# A helical minibinder against a TfoX/Sxy family protein

The starting design is an 85-residue minibinder whose three helices sit against a TfoX/Sxy family protein from Hyphomicrobiales. All structures here are modelled, and every binding outcome is predicted from them rather than measured.

Target sequence: MLDEDFLFEVFGPFGRVRLKRMFGGRAIYLDGLVVALEIGEVVYLKADAVTEDAFRDEGLDQFVYEAKGRVVRLPYWRCPEAAFDDAEALRPWIERARGASLRAEAAKAAKGPPKPRGPAKRPKSKTTPGSGQPTA

Starting binder: HEEEAAEDAAKMERFMRLFERFMEVMERAAGAAGADNDYIFEEAQELFQLYFDDLLELAMMDGDEREERLERLLEAMERELRRRQ

The two are predicted to dock like this:
Amino acid sequence: MLDEDFLFEVFGPFGRVRLKRMFGGRAIYLDGLVVALEIGEVVYLKADAVTEDAFRDEGLDQFVYEAKGRVVRLPYWRCPEAAFDDAEALRPWIERARGASLRAEAAKAAKGPPKPRGPAKRPKSKTTPGSGQPTA
Amino acid sequence: HEEEAAEDAAKMERFMRLFERFMEVMERAAGAAGADNDYIFEEAQELFQLYFDDLLELAMMDGDEREERLERLLEAMERELRRRQ
Repeated sequence: MLDEDFLFEVFGPFGRVRLKRMFGGRAIYLDGLVVALEIGEVVYLKADAVTEDAFRDEGLDQFVYEAKGRVVRLPYWRCPEAAFDDAEALRPWIERARGASLRAEAAKAAKGPPKPRGPAKRPKSKTTPGSGQPTA
Repeated sequence: HEEEAAEDAAKMERFMRLFERFMEVMERAAGAAGADNDYIFEEAQELFQLYFDDLLELAMMDGDEREERLERLLEAMERELRRRQ
């Protein structure tokens, strides 16, 4: 389990940090975009087909999860730990994660209009992505 | 503290059930197109990665609102699978 103060220090230079507890760790948001997951004291950055080669070239592993006898690959790859102490070394990785998150949102929006915030019901309550802390 | 661990286990179980429902929808849509299981898994993996953060959010939500939003999410995923055929 990583200290919350550490996560705020590492990600803080890049925007407004929000942590949401999830099972097995935390989701890390910058300015409302999910950019990372912390699972088992390891930070994984959001990636996609545009950015995943940068991780492969550095030998950084993708997070995988077994479900129902299948290996499921999450869109999250290990952050280079050497970059945690140097915001300028981390910056290109954060920008890749931000880009992957923005591309995912854009792709989903292109398939149909956004859901309306209907007044008839309270369709959204205080639910924000990534709250879950699966640490023991 | 122990309550937090129990909540995390419950959230994991919910995420696993949501993933199973996602796979059922993908298999149903691909079956209508005549696809086999290996094809379904590859397409499901791509869509799972695209919608993963939404599925994670749904796993963290309260029960009643979750089901309605899950149905809408699964419809969007099914639509996308059809477009890729």

On helix 1, binder D8, K11, M12 and F15 gather around F23 in a target loop, while M16, F19 and E20 meet the target strands between Y65 and V72. Helix 2 runs from target V72 past Y76 to M22, and also reaches the target helix carrying A104 and K108. Helix 3 meets target K111 through binder E80.

Each candidate is made from the baseline, the best design so far. Its swaps are carried forward only if it becomes the new baseline.

## R72→K

Binder R72, on helix 3, has no consistent contact with the target. Predicted binding after R72→K remains comparable. The lysine also stays clear of the target. The pose shifts, bringing binder E4 against target R21 and taking binder M12 off target Y65, but exchanging one positive side chain for another away from the interface probably matters little.

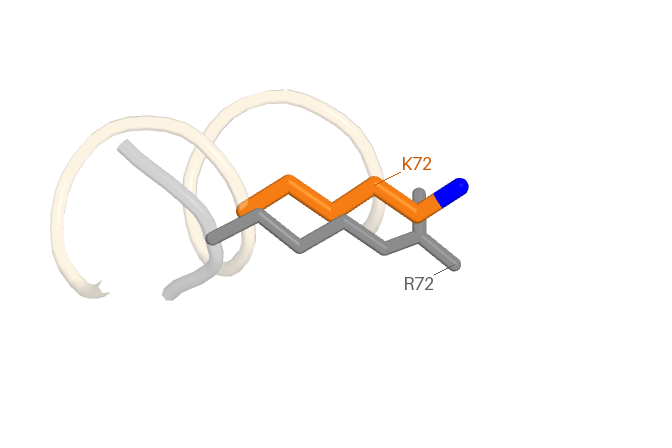
R72→K with the old binder laid onto the new pose, the old side chain gray and the new one orange; target residues are blue in close-ups, but none is near enough to appear here. Here and below, any dashes link polar atoms that lie close in one sampled model; only those that persist from model to model count as bonds in the text.

## F52→H and R69→L

Binder F52, on helix 2, nestles among target L37, L74, P75 and Y76, while R69 on helix 3 is off the interface. Grafting F52→H and R69→L onto the baseline greatly loosens its predicted grip. The candidate cannot be placed reliably on the target, so its contacts are unknown. A polar histidine plausibly suits that hydrophobic patch poorly, though the effects of the two swaps cannot be separated.

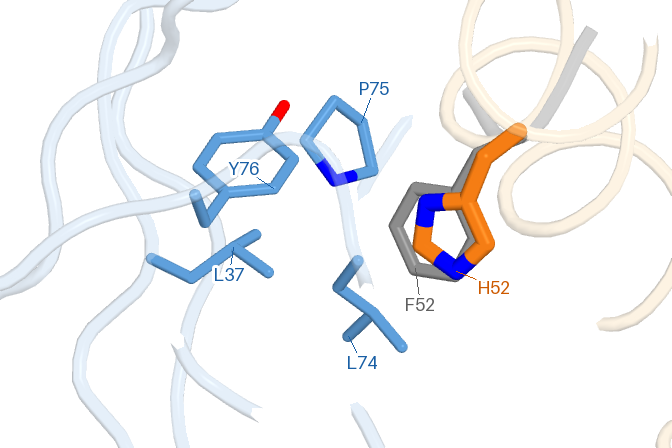
F52→H laid onto the earlier design's pose, with target L37, L74, P75 and Y76.

## R69→E and R79→Y

On binder helix 3, R69 has no regular partner and R79 only grazes target K111. Applied together, R69→E and R79→Y are predicted to be about neutral for binding. Neither new side chain holds a contact. In a shifted pose, binder E4 and M23 reach target R21 and R70 as binder M12 leaves target Y65. Both swapped positions seem too peripheral to matter much.

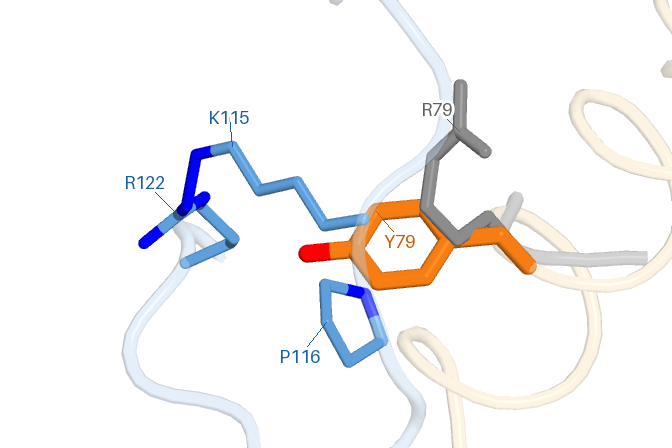
R79→Y with the old binder laid onto the new pose, near target K115, P116 and R122.

## L50→E

Binder L50, on helix 2, rests against A104 and K108 of the target helix. L50→E registers as a predicted regression from the baseline. The glutamate forms a salt bridge with target K111, but the leucine's packing is gone, and the shifted binder also loses the packing of its Y51 on target K108 and its E80 on target K111. The new charge pair apparently cannot repay that nonpolar contact, which even lysine offers through its long carbon chain.

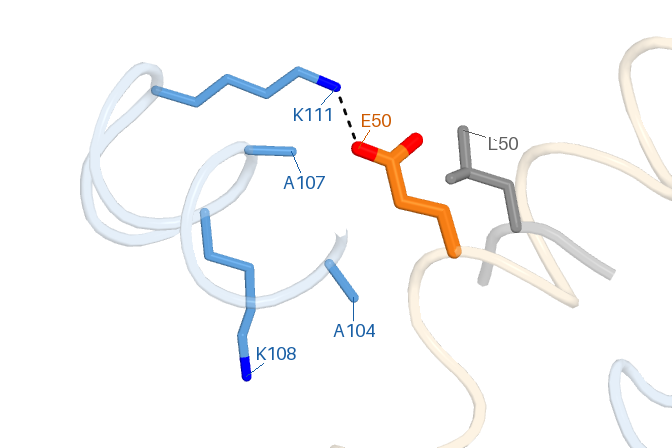
L50→E beside target A104, A107, K108 and K111.

## Q45→G and F48→Y

On binder helix 2, Q45 hydrogen-bonds to the backbone of target R73, and F48 lies against target V72. The computed effect of Q45→G with F48→Y is to weaken binding. The tyrosine still meets V72, but glycine makes no contact, and binder Q49 loses its own bond to the R73 backbone as the pose moves. Those missing bonds are a likely cause, although glycine's poor fit in helices or the added hydroxyl could contribute.

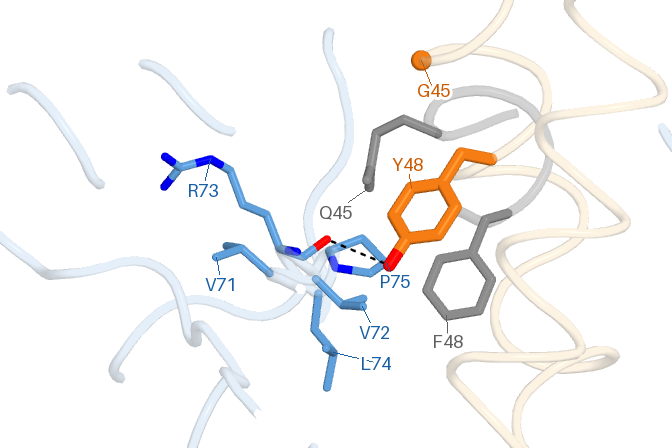
F48→Y and Q45→G along target V71, V72, R73, L74 and P75.

## F48→M

This swap replaces the binder's ring over target V72 with a flexible, nonpolar chain. Bearing F48→M, the binder is expected to bind with about the same strength. Methionine only brushes target V72 and L74, and binder M60 slips off target F23 in the shifted pose. An aromatic ring appears dispensable here when the replacement is hydrophobic and similar in size.

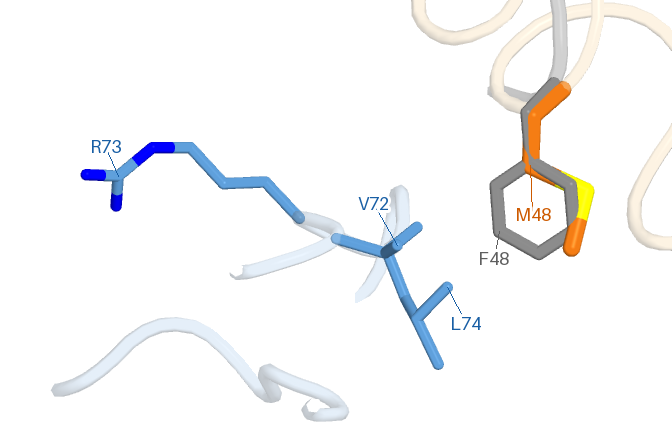
F48→M next to target V72, R73 and L74.

## E57→N and E65→L

Neither binder E57 on helix 2 nor E65 on helix 3 has a lasting target contact. After E57→N and E65→L, modelled binding remains comparable. The asparagine hydrogen-bonds to target Y29, the leucine finds no partner, and binder M12 leaves target Y65 as the pose adjusts. The new bond may be worth little because both partners could otherwise bond to water.

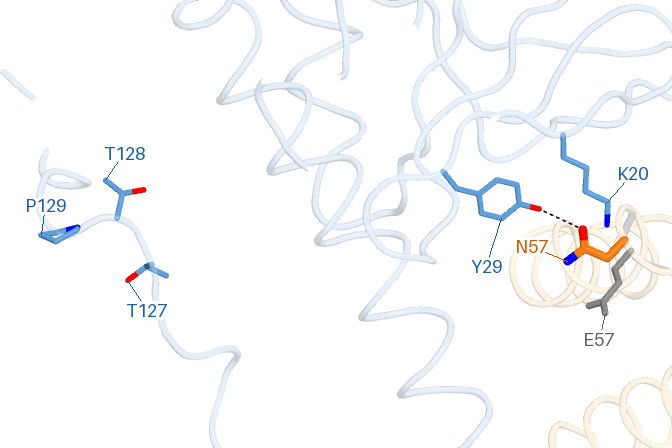
E57→N with target K20, Y29, T127, T128 and P129.

## E80→Q

Binder E80, on helix 3, lies along target K111 and forms a salt bridge with it. Grafting E80→Q onto the baseline leaves its predicted grip essentially unchanged. The pose shifts and binder M60 loses target F23, but glutamine keeps the packing on K111 and hydrogen-bonds to its backbone. One polar interaction seems able to stand in for the other.

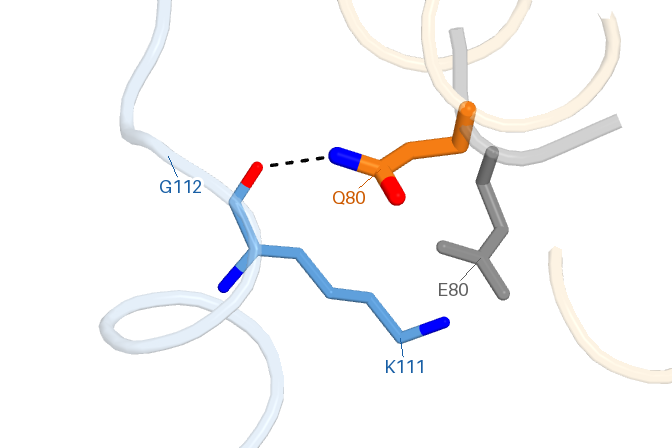
E80→Q beside target K111 and G112.

## E20→H and A76→Q

Binder E20, on helix 1, forms a salt bridge with target K68, while A76 on helix 3 has no stable contact. Applied to this binder, E20→H and A76→Q are predicted to benefit binding, and the candidate becomes the baseline.

Histidine packs against K68 in place of the salt bridge, and glutamine reaches the backbone of target K111 with a hydrogen bond. The pose shifts so that binder E42 pairs with target R73 and binder E4 meets target R21, though binder M12 leaves target Y65. The gain could come from either swap or from the way they reseat the binder together.

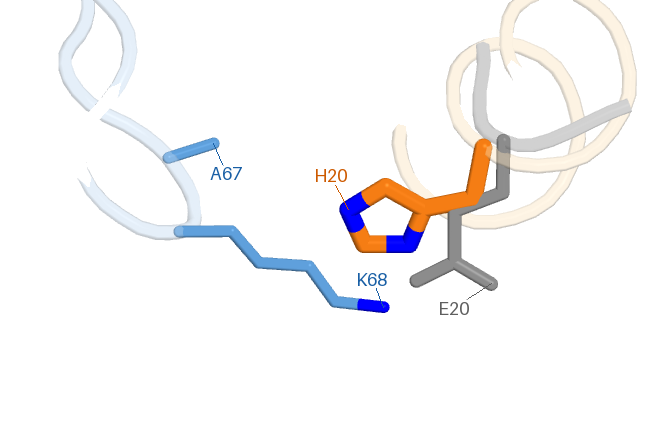
E20→H next to target A67 and K68.

## E42→F and F52→L

On binder helix 2, E42 now has a salt bridge with target R73, and F52 covers target L37, L74, P75 and Y76. E42→F with F52→L comes out as a large predicted regression from the baseline. No dependable pose emerges. Phenylalanine cannot keep the salt bridge, and leucine may fill the hydrophobic patch less fully than a ring, so either swap could be responsible.

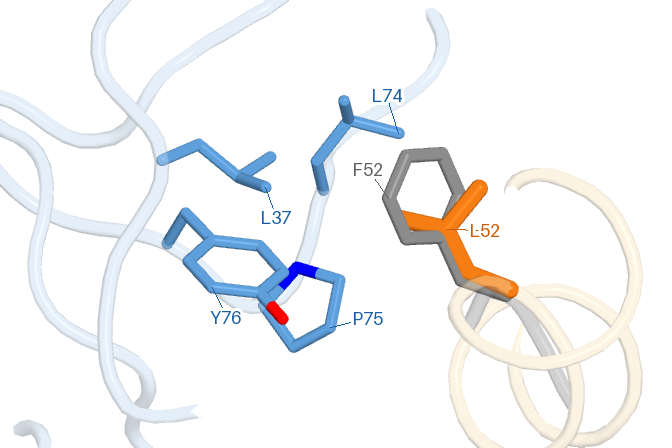
F52→L with target L37, L74, P75 and Y76.

## F41→I

Binder F41, on helix 2, leans on target R70. What F41→I does to predicted binding is leave it much as it is. Isoleucine only skims R70, while binder M23 gains contact with that arginine and binder E57 bonds to target Y29. These gains may offset the lighter contact and other losses, including the bond from binder Q76 to target K111.

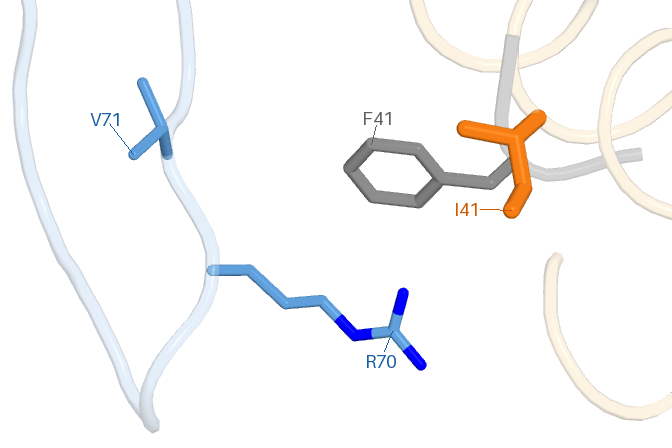
F41→I beside target R70 and V71.

## F15→L and F52→L

Binder F15, on helix 1, presses against target F23, and binder F52 occupies the patch around target L74, P75 and Y76. Bearing F15→L and F52→L, the binder is predicted to bind far less strongly. Its placement is too uncertain for contacts to be read. Every candidate so far that replaces F52 has behaved this way, which points to that ring, although each also carries a second swap.

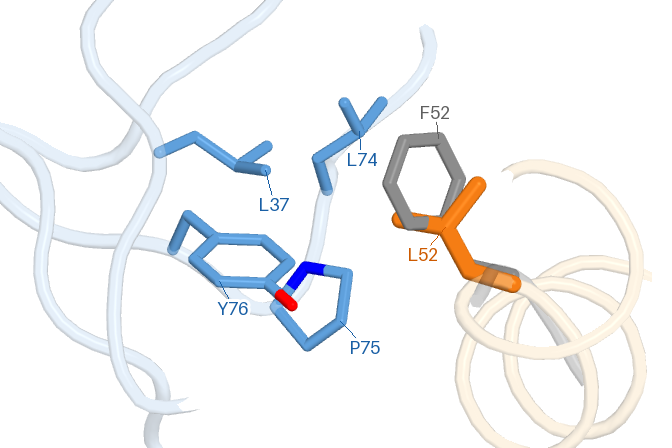
F52→L among target L37, L74, P75 and Y76.

## M26→V

Binder M26, on helix 1, makes no persistent contact with the target. Predicted binding after M26→V improves greatly, and the swap joins E20→H and A76→Q in the baseline.

Valine does not engage the target either. Elsewhere on helix 1, binder F15 gains target F63, binder F19 gains target L74, and binder H20 gains target A67. Helix 2 gives up some packing, including binder F52 on target L37. The smaller side chain may change how the binder's helices fit together and so seat helix 1 better, but no direct contact explains the gain.

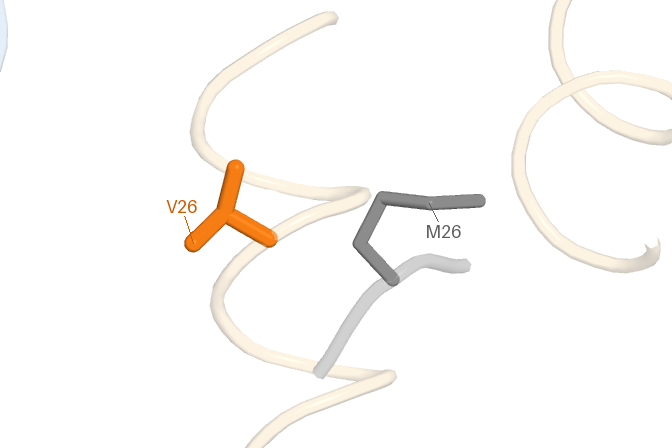
M26→V, with no target residue near enough to be drawn.

## E80→V

Binder E80 still holds target K111 by both packing and a salt bridge. Grafting E80→V onto the baseline loosens its modelled grip. Valine keeps neither interaction, and the loss of a close approach between like charges, binder R84 and target K111, does not make up for it. Since glutamine is tolerated on the earlier baseline, this position probably needs reach and a polar tip more than a negative charge.

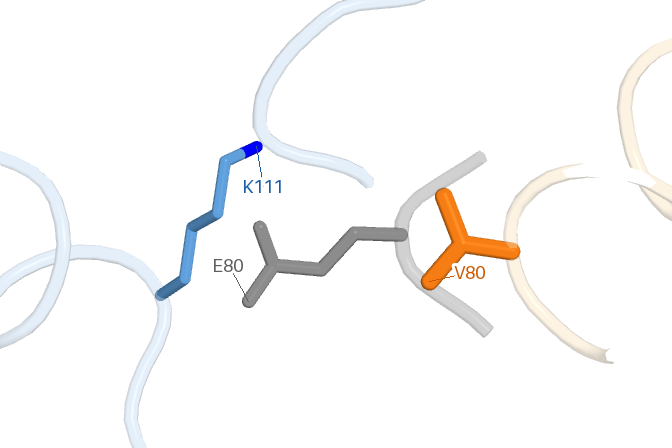
E80→V beside target K111.

## M60→N

Binder M60, late in helix 2, lies across M22 and F23 of the target loop. M60→N is predicted to be detrimental to binding. Asparagine touches only M22. Binder L56 picks up target F23, but binder D8 loses its hold on target F23 and G24, and binder F15 leaves target F63. A short polar side chain is probably a poor cover for this hydrophobic loop.

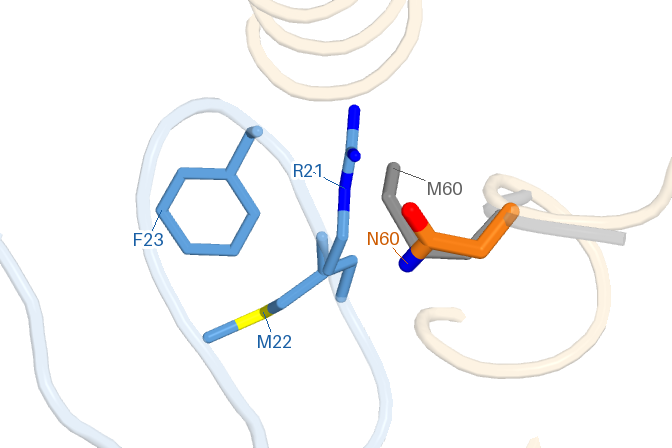
M60→N with target R21, M22 and F23.

## K11→Q and E80→V

Binder K11, on helix 1, lies against target F23, and binder E80 pairs with target K111. K11→Q with E80→V registers as a computed regression from the baseline. Glutamine keeps the F23 contact and adds a hydrogen bond to its backbone, but valine lets go of K111, and binder E4 loses its salt bridge with target R21. E80→V is unfavorable alone, so it may be enough to explain this result.

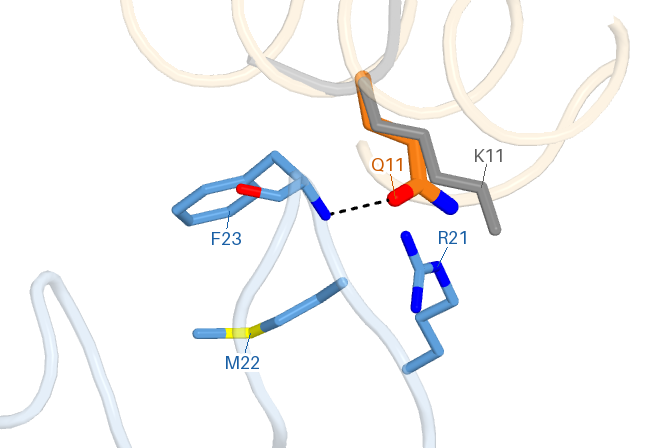
K11→Q beside target R21, M22 and F23.

## F48→H

Binder F48 sits on V72 of the target strand. The predicted effect of F48→H is to weaken binding sharply. Histidine makes only glancing contact with target Y65 and V72. Helix 1 contacts change too: binder F19 gains target A67 and K68, while binder F15 and M16 lose target F63 and Y65. Methionine also makes light contact here yet is tolerated in the starting design, so polarity is the likelier problem.

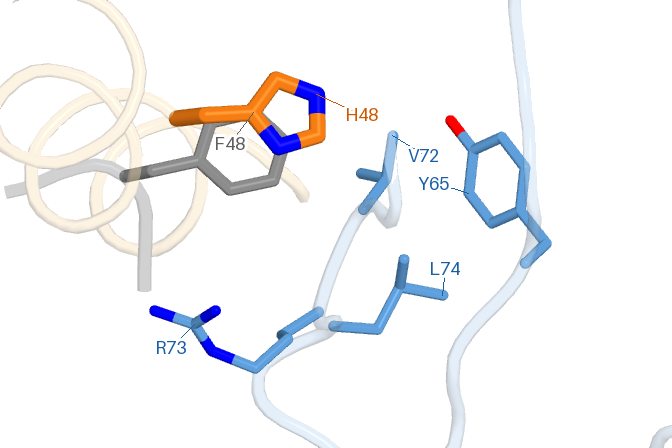
F48→H with target Y65, V72, R73 and L74.

## E24→D and F48→W

Binder E24, on helix 1, just reaches target K68, while binder F48 covers target V72. Bearing E24→D and F48→W, the binder is expected to bind far less strongly. Aspartate forms a salt bridge with K68 and tryptophan stays on V72, but binder F15, H20 and F22 lose target F63, A67 and V72, respectively. The larger ring may crowd helix 1 away from the target, though a contribution from E24→D cannot be excluded.

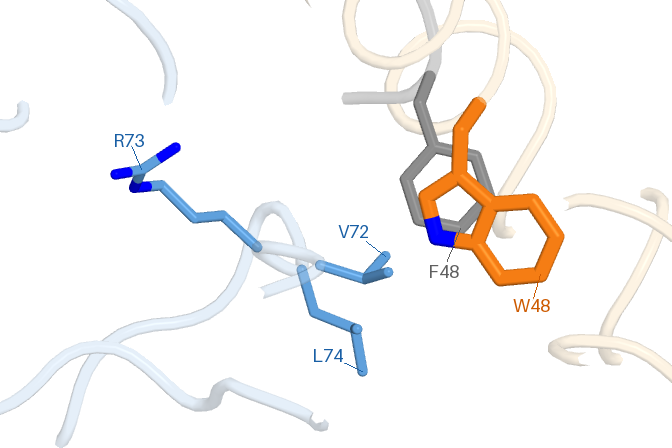
F48→W next to target V72, R73 and L74.

## K11→Q and E71→D

Binder K11 flanks target F23, and binder E71 on helix 3 is off the interface. After K11→Q and E71→D, predicted binding deteriorates greatly. Glutamine again packs against F23 and bonds to its backbone, while aspartate has no target partner. Despite some new contacts elsewhere, binder F15 loses target F63, and binder F19 loses target Y65 and L74. That lost aromatic packing may account for the decline. Aspartate favors helices less than glutamate and could unsettle the fold, but neither swap is tested alone.

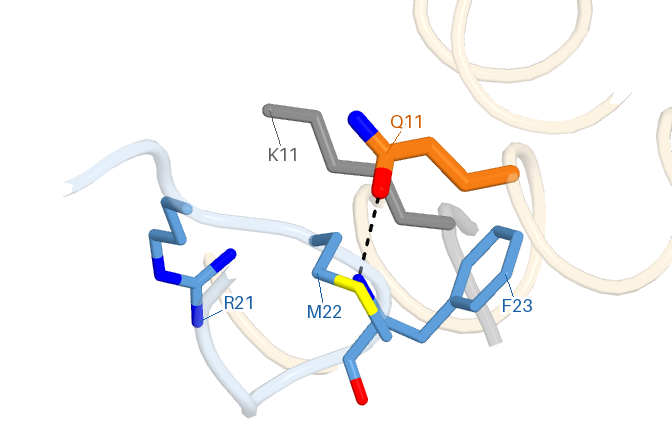
K11→Q with target R21, M22 and F23.

## The design with E20→H, M26→V and A76→Q

The best design overall carries these three swaps. It is predicted to bind far better than the start, and its interface is modelled with confidence.

Final binder: HEEEAAEDAAKMERFMRLFHRFMEVVERAAGAAGADNDYIFEEAQELFQLYFDDLLELAMMDGDEREERLERLLEQMERELRRRQ

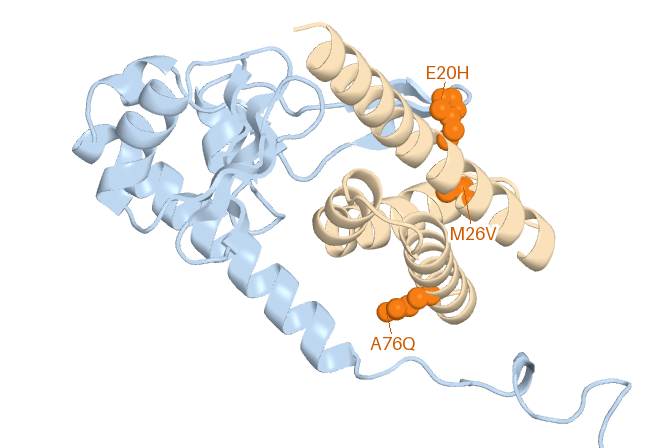
The whole final complex, with the target pale blue, the binder pale orange and the side chains changed by E20→H, M26→V and A76→Q as orange spheres.

## What this target wants from a binder

The predictions favor a hydrophobic center on helix 2. Binder position 52 appears best kept as phenylalanine against target L74, P75 and Y76, although that evidence comes from paired swaps. Position 48 calls for a medium-sized nonpolar side chain by target V72, either phenylalanine or methionine. On either side, leucine at 50 suits target A104 and K108, and methionine at 60 suits target M22 and F23.

On helix 1, the favored arrangement puts binder F15 on target F23 and F63, and binder F19 on target Y65, V72 and L74. Valine at binder position 26 seems to support this indirectly, and H20 and Q76 are favored as a pair. Around the center, the models favor long polar side chains: binder Q45 and Q49 at the backbone of target R73, and glutamate or glutamine at binder position 80 for target K111.

The predictions argue against polar replacements at binder positions 48, 50 and 60, and against a short nonpolar residue at 80. Less certainly, they disfavor glycine at 45 and extra bulk at 48. K11→Q with E71→D is also a combination to avoid. A new hydrogen bond or salt bridge is not expected to help when it comes at the cost of the central hydrophobic packing.